A glutamate with a lysine and an arginine for neighbours lies at the centre of this site, on a helix of the bacterial cell division protein ZapA. The binder is a nanobody that covers this helix and part of the adjacent strands.

Target: MSNITIEINNREFLIACPDGEEERVLKLAERFSERVSKISERLNDLDHQRLFLIAGIEAEEDNQNILESQGIEQSTRRLKKILERLEKVE

Starting nanobody: QVQLVESGGGLVQAGGSLRLSCAASGIPADKYARAWYRQDPGKQRALVARIANGSIIYYDDSVKGRFTISRDNAKNTVHLQMNSLKPEDTAVYYCNAWNPSTDEEYWGQGTQVTVSS

Here is the predicted structure of the unmutated complex.
């Protein structure tokens, strides 16, 4: 475990990070910081707690949309393979 | 066309100093995090130092207190001041630029640093 410093909404946080994961965590924090900044510009006068909560919910919504899209792609790929087999039998 | 060009590498005695520079063109300086990586033969590139677009700096434990990263956004240039060099610092050093909003990432071609005993 190592400690790294991250910055979100002009606040510094010291967080523990598994050895070898420092670069990944730094990049995740920077992506999240950009999300928070965009929300802060749009919604003035939020306290930090609400701002981070909104950013977290927004990130979870994006994750659910990605998972749903991957499920649709897998189903489409399976259907295409079935159609290809039927065309060959004719 | 995006270019990152490293300079300042070379051969130096242990205990000596080098200053690496990386000039970028084709990217807006204030939208990119900048970093230095190094690669030993047969290994993957390893993060040495990183400066976020918001000024937060990270150093790998092996270089803390010896290396200093800095940036000059007006010249779109990042520097790595390497002091108290050790033979273990011998590697090819690469500069990196990464946009956290777009995930665009660019690499320089690398500059050799050799530290002799």

Numbering runs sequentially along each chain and follows no antibody scheme. All structures and binding effects here come from computer prediction, with no laboratory measurement behind them.

The central glutamate is target Glu30, initially salt-bridged to binder Arg50. The nanobody's CDR3 lies along the helix, CDR2 reaches across to the strands, and framework residues Tyr37 and Leu47 meet target Glu23. Each variant is made from the best design so far, the incumbent, and compared with it. Mutated residues always belong to the binder, and the partners they touch belong to the target.

## Variant 1: positions 54 and 58

Gly54Tyr and Tyr58Asn both alter CDR2. Gly54 grazes target Glu7, while Tyr58 rests against Ile4, Glu22 and Leu26. The variant ranks lower and is dropped. Tyr54 finds no lasting partner. Asn58 hydrogen-bonds to the Thr5 backbone and keeps Leu26 but loses Ile4 and Glu22, so a polar bond may be poor compensation for the ring, though either mutation could be responsible.

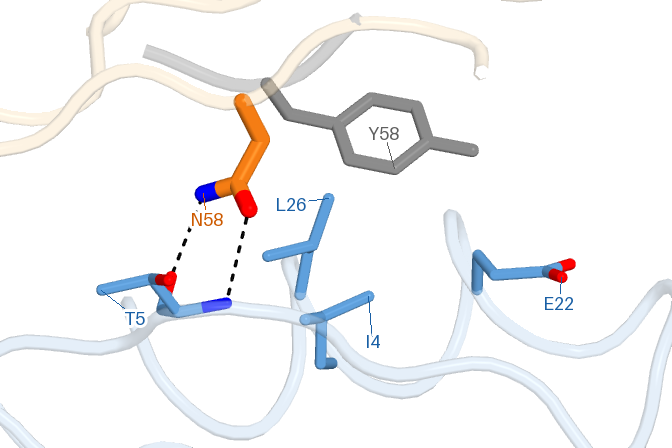
Tyr58Asn beside target Ile4, Thr5, Glu22 and Leu26, with the old side chain gray, the new one orange and target residues blue. In every panel, a dashed line is a polar contact in that particular model; a bond that most other predictions lack is treated as absent in the text.

## Variant 2: position 101

Ser101Asp replaces a CDR3 serine that hydrogen-bonds to target Glu34. The mutation is predicted to be harmless, but no improvement, and the incumbent stays. Asp101 forms a salt bridge with Lys38 while pressing against the like-charged Glu34, and the two effects plausibly cancel.

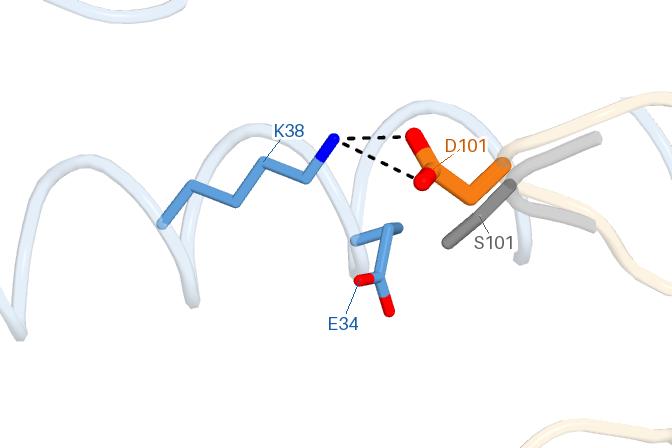
Ser101Asp with target Glu34 and Lys38.

## Variant 3: positions 52 and 98

Ala52Ser changes a residue that just reaches target Glu30, and Trp98His shrinks a ring lying across Lys27, Glu30 and Arg31. Predicted affinity increases, making this the incumbent. Ser52 sits more fully against Glu30, His98 retains only Lys27, and binder Arg50 now lies near the like-charged Lys27. A small polar group and a slimmer ring may suit this charged surface, but their contributions cannot be separated.

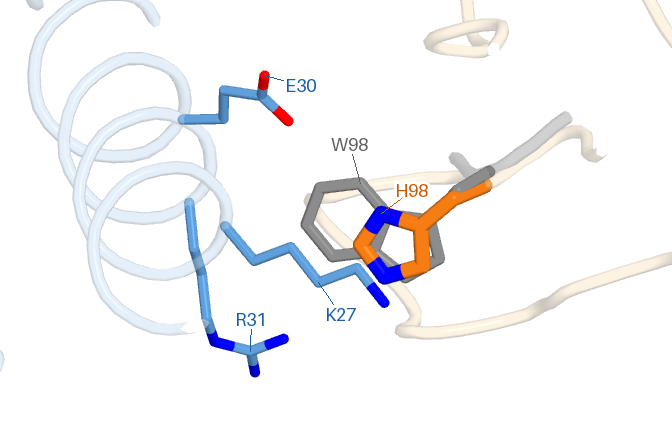
Trp98His with target Lys27, Glu30 and Arg31.

## Variant 4: position 100

Pro100Gln removes a CDR3 proline that touches target Glu30 and Glu34 and hydrogen-bonds through its backbone to Arg31. The variant is predicted to bind much more weakly. Gln100 keeps both glutamate contacts and hydrogen-bonds to Glu34, but the bond to Arg31 disappears. Proline's rigidity may be what shapes the loop.

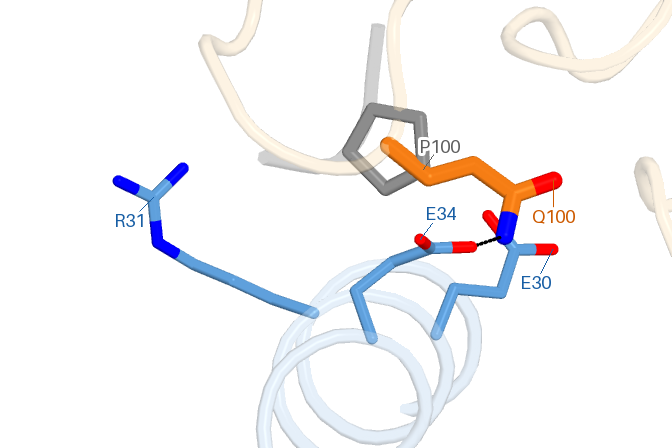
Pro100Gln with target Glu30, Arg31 and Glu34.

## Variant 5: positions 33 and 105

Ala33Phe enlarges a CDR1 residue at the fringe of target Glu30, and Glu105Leu replaces a salt-bridge partner of Lys27. The pair ranks far lower. The model cannot place this nanobody reliably, so its contacts are unknown. Crowding by phenylalanine and loss of the charge pair are both possible causes.

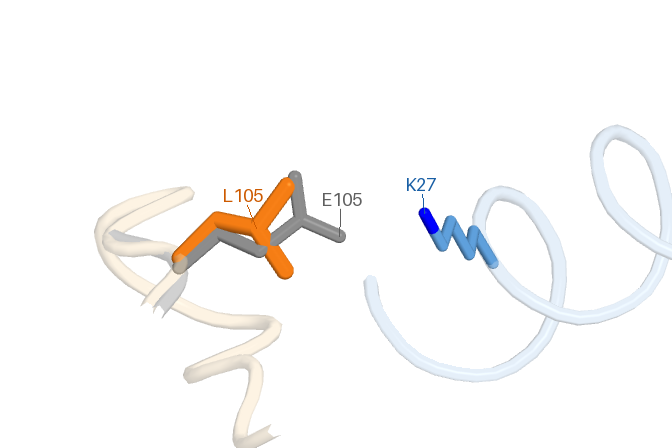
Glu105Leu near target Lys27, with the variant overlaid on the earlier design's pose.

## Variant 6: position 100

Pro100Thr puts a small, branched side chain in place of the proline that meets target Glu30, Arg31 and Glu34. It is predicted to be very harmful. Thr100 touches Lys27 and Glu30, loses Glu34 and preserves the backbone bond to Arg31. Losing that bond therefore cannot explain both proline replacements, and loop rigidity is the more consistent inference.

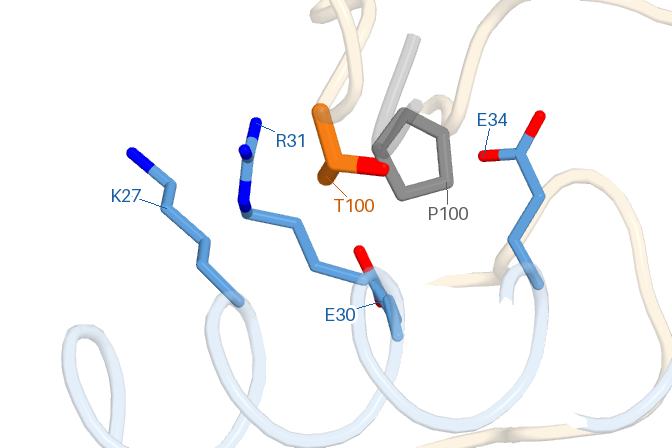
Pro100Thr with target Lys27, Glu30, Arg31 and Glu34.

## Variant 7: positions 50 and 52

Arg50Asn replaces the arginine that touches target Lys27 and pairs with Glu30, while Ser52Asp changes another neighbour of Glu30. This is a much poorer predicted binder, with no dependable binding geometry. Removing a positive charge and adding a negative one probably makes this patch inhospitable to the glutamate.

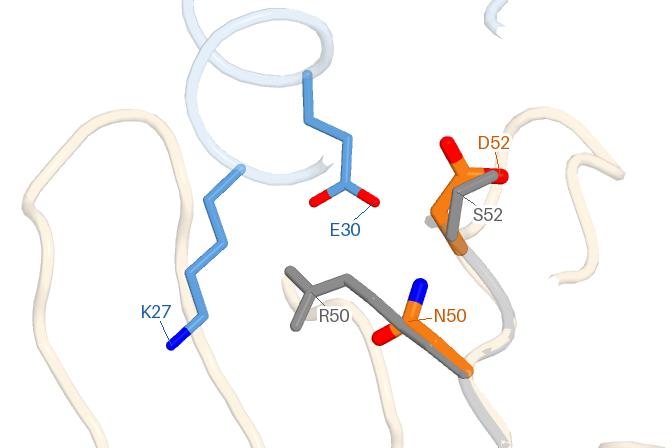
Arg50Asn and Ser52Asp near target Lys27 and Glu30, superimposed on the earlier design's pose.

## Variant 8: positions 55 and 101

Ser55Gly trims a residue that skims target Glu7. Ser101Trp enlarges one that, in the incumbent, only brushes Arg31, Glu34 and Lys38. The variant is predicted to bind more tightly, and both mutations carry forward. Gly55 has no persistent contact, whereas Trp101 spreads over Arg31, Glu34, Arg35 and Lys38 and makes a backbone hydrogen bond to Arg31. A broad ring suits the long aliphatic stems of these charged residues, although glycine may also help by relaxing CDR2.

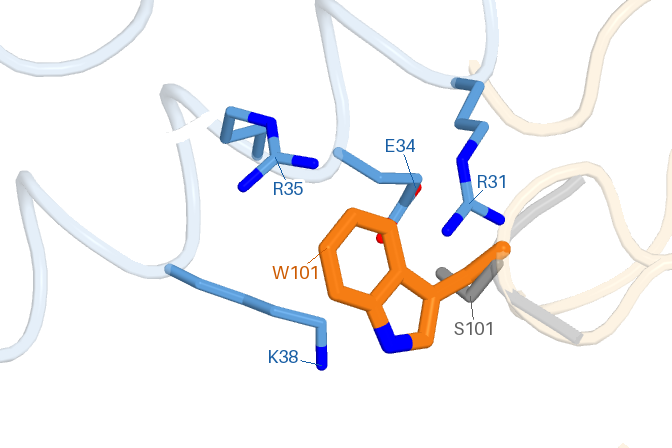
Ser101Trp with target Arg31, Glu34, Arg35 and Lys38.

## Variant 9: position 98

His98Arg replaces the histidine resting on target Lys27. Predicted affinity decreases sharply, and the model settles on no trustworthy arrangement. A long, positive side chain near both that lysine and binder Arg50 may concentrate too much like charge.

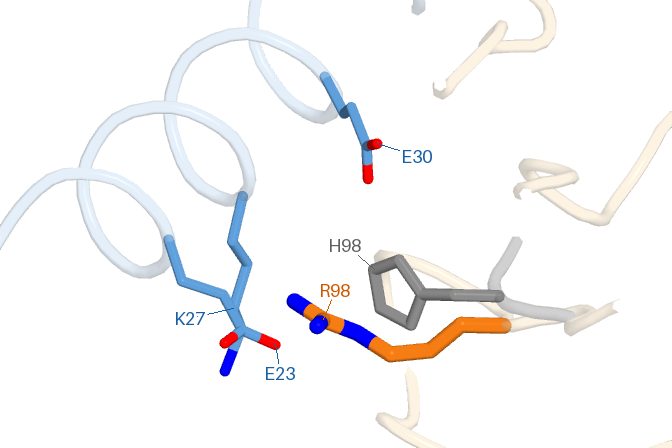
His98Arg with target Glu23, Lys27 and Glu30.

## Variant 10: position 58

Tyr58Trp enlarges the ring lying against target Ile4, Glu22 and Leu26. The variant ranks about level, so tyrosine stays. Trp58 touches the same residues, suggesting that either aromatic covers this partly hydrophobic patch adequately.

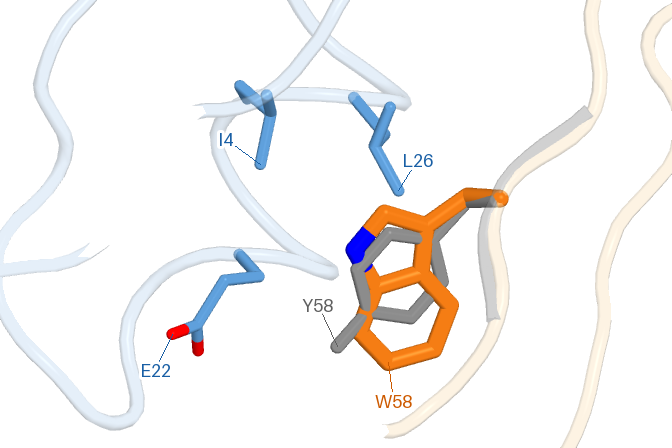
Tyr58Trp with target Ile4, Glu22 and Leu26.

## Variant 11: positions 50 and 58

Arg50Lys changes the side chain that meets target Lys27 and Glu30, and Tyr58Ile changes the one over Ile4, Glu22 and Leu26. Together they are predicted to be severely harmful, leaving the placement uncertain. Charge and hydrophobicity are preserved, so shape may matter: lysine lacks arginine's flat, forked tip, and isoleucine lacks the reach of a ring. Either loss could dominate.

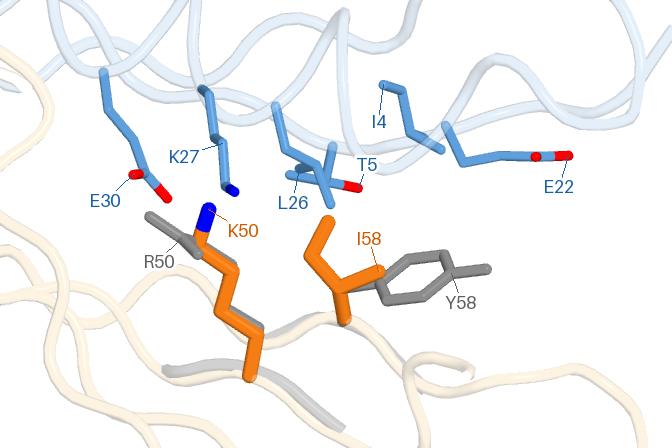
Tyr58Ile and Arg50Lys with target Ile4, Thr5, Glu22, Leu26, Lys27 and Glu30, overlaid on the earlier design's pose.

## Variant 12: positions 100 and 105

Pro100Tyr replaces the proline, which now touches only target Glu30, and Glu105His replaces the acid paired with Lys27. The variant ranks far lower and yields no reliable complex. Losing proline may be sufficient, as the single replacements suggest, so this says little about Glu105 itself.

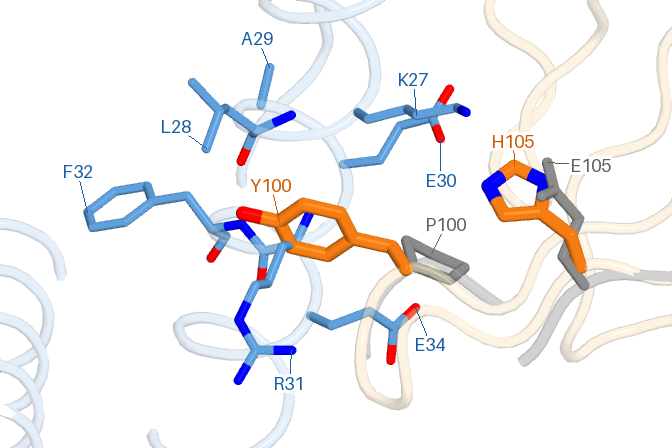
Pro100Tyr and Glu105His beside target Lys27 through Phe32 and Glu34, superimposed on the earlier design's pose.

## Variant 13: positions 52 and 101

Ser52Gly removes the side chain against target Glu30, and Trp101Gly removes the ring over Arg31, Glu34, Arg35 and Lys38. Predicted affinity decreases. Gly52 hardly reaches Glu30, and Gly101 keeps only the backbone bond to Arg31. Reduced packing at one or both positions is the likely cost.

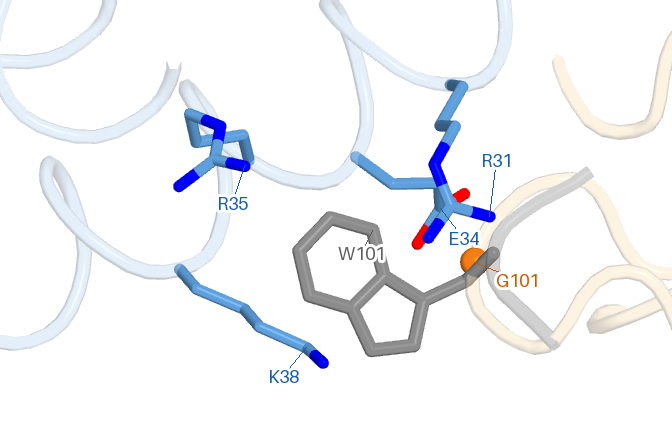
Trp101Gly with target Arg31, Glu34, Arg35 and Lys38.

## Variant 14: positions 33 and 101

Ala33Val adds bulk to a residue in slight contact with target Glu30, while Trp101Tyr puts a smaller ring where tryptophan covers Arg31, Glu34, Arg35 and Lys38. The variant is predicted to bind far more weakly, and its position on the target is unresolved. Since even glycine at 101 leaves a defined complex, suspicion falls on crowding at 33, though valine is not tested alone.

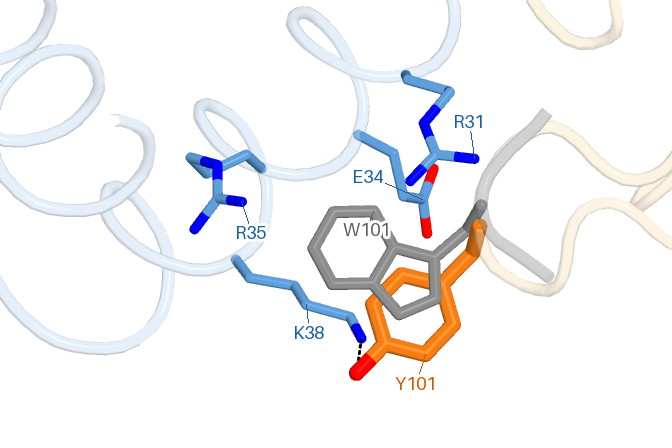
Trp101Tyr with target Arg31, Glu34, Arg35 and Lys38.

## Variant 15: position 54

Gly54Lys adds a long, positive side chain where glycine grazes target Glu7. The mutation is predicted to be helpful and joins the incumbent. Lys54 lies against Glu7. No salt bridge is modelled, but added packing and general attraction to the acid could explain the gain.

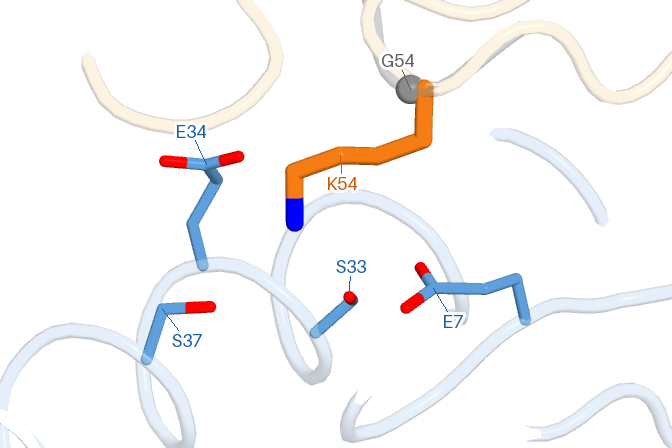
Gly54Lys with target Glu7, Ser33, Glu34 and Ser37.

## Variant 16: positions 52 and 53

Ser52Asp alters the serine against target Glu30, and Asn53Ile replaces an asparagine hydrogen-bonded to Glu34. The result is a far poorer predicted binder. Asp52 brings like charge to Glu30, and Ile53 touches Glu34 without bonding. Binder Lys54 also loses Glu7, and binder Ile56 loses Thr5 and Glu12, suggesting that repulsion, the missing bond or both shift CDR2 away from the strands.

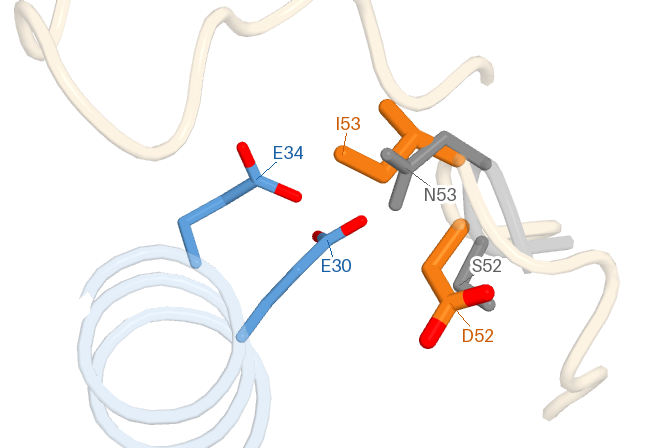
Ser52Asp and Asn53Ile with target Glu30 and Glu34.

## Variant 17: positions 54 and 101

Lys54Gly removes the side chain on target Glu7, and Trp101Gly removes the ring spanning Arg31, Glu34, Arg35 and Lys38. The variant ranks lower. Gly54 scarcely meets Glu7, while Gly101 keeps its backbone bond to Arg31 and binder Pro100 regains one. Those bonds apparently cannot replace the lost side chains.

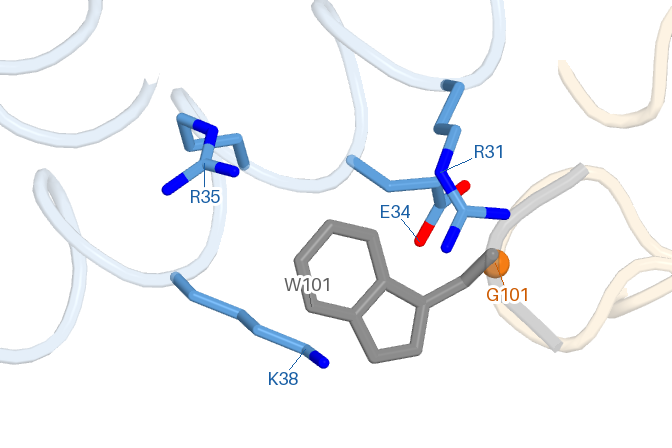
Trp101Gly beside target Arg31, Glu34, Arg35 and Lys38.

## The final design and its target

The best design is variant 15, carrying Ala52Ser, Gly54Lys, Ser55Gly, Trp98His and Ser101Trp. It ranks far higher than the starting nanobody, and its interface is predicted with confidence.

Final nanobody: QVQLVESGGGLVQAGGSLRLSCAASGIPADKYARAWYRQDPGKQRALVARISNKGIIYYDDSVKGRFTISRDNAKNTVHLQMNSLKPEDTAVYYCNAHNPWTDEEYWGQGTQVTVSS

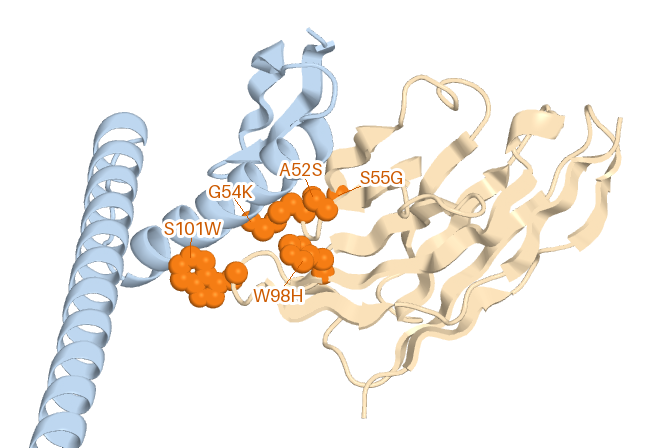
The final complex, with the target pale blue, the binder pale orange and side chains that differ from the start as orange spheres.

Around target Glu30, the predictions favor binder Arg50 as the salt-bridge partner, a small neutral serine at 52 and proline at 100. Beside Lys27 they favor His98 and the acidic Glu105, and at Glu34 the hydrogen bond from Asn53. Farther out, they favor tryptophan at 101 over the helix's long charged side chains, tyrosine or tryptophan at 58 over Ile4 and Leu26, and lysine at 54 beside Glu7. Binder Tyr37, Leu47 and Ile56 also carry the interface but are never varied.

The clearest things to avoid, according to the predictions, are replacing Pro100 and putting arginine at 98. Paired mutations argue less directly against an acid at 52, extra bulk at 33, and giving up Arg50, Asn53, Glu105 or the rings at 58 and 101.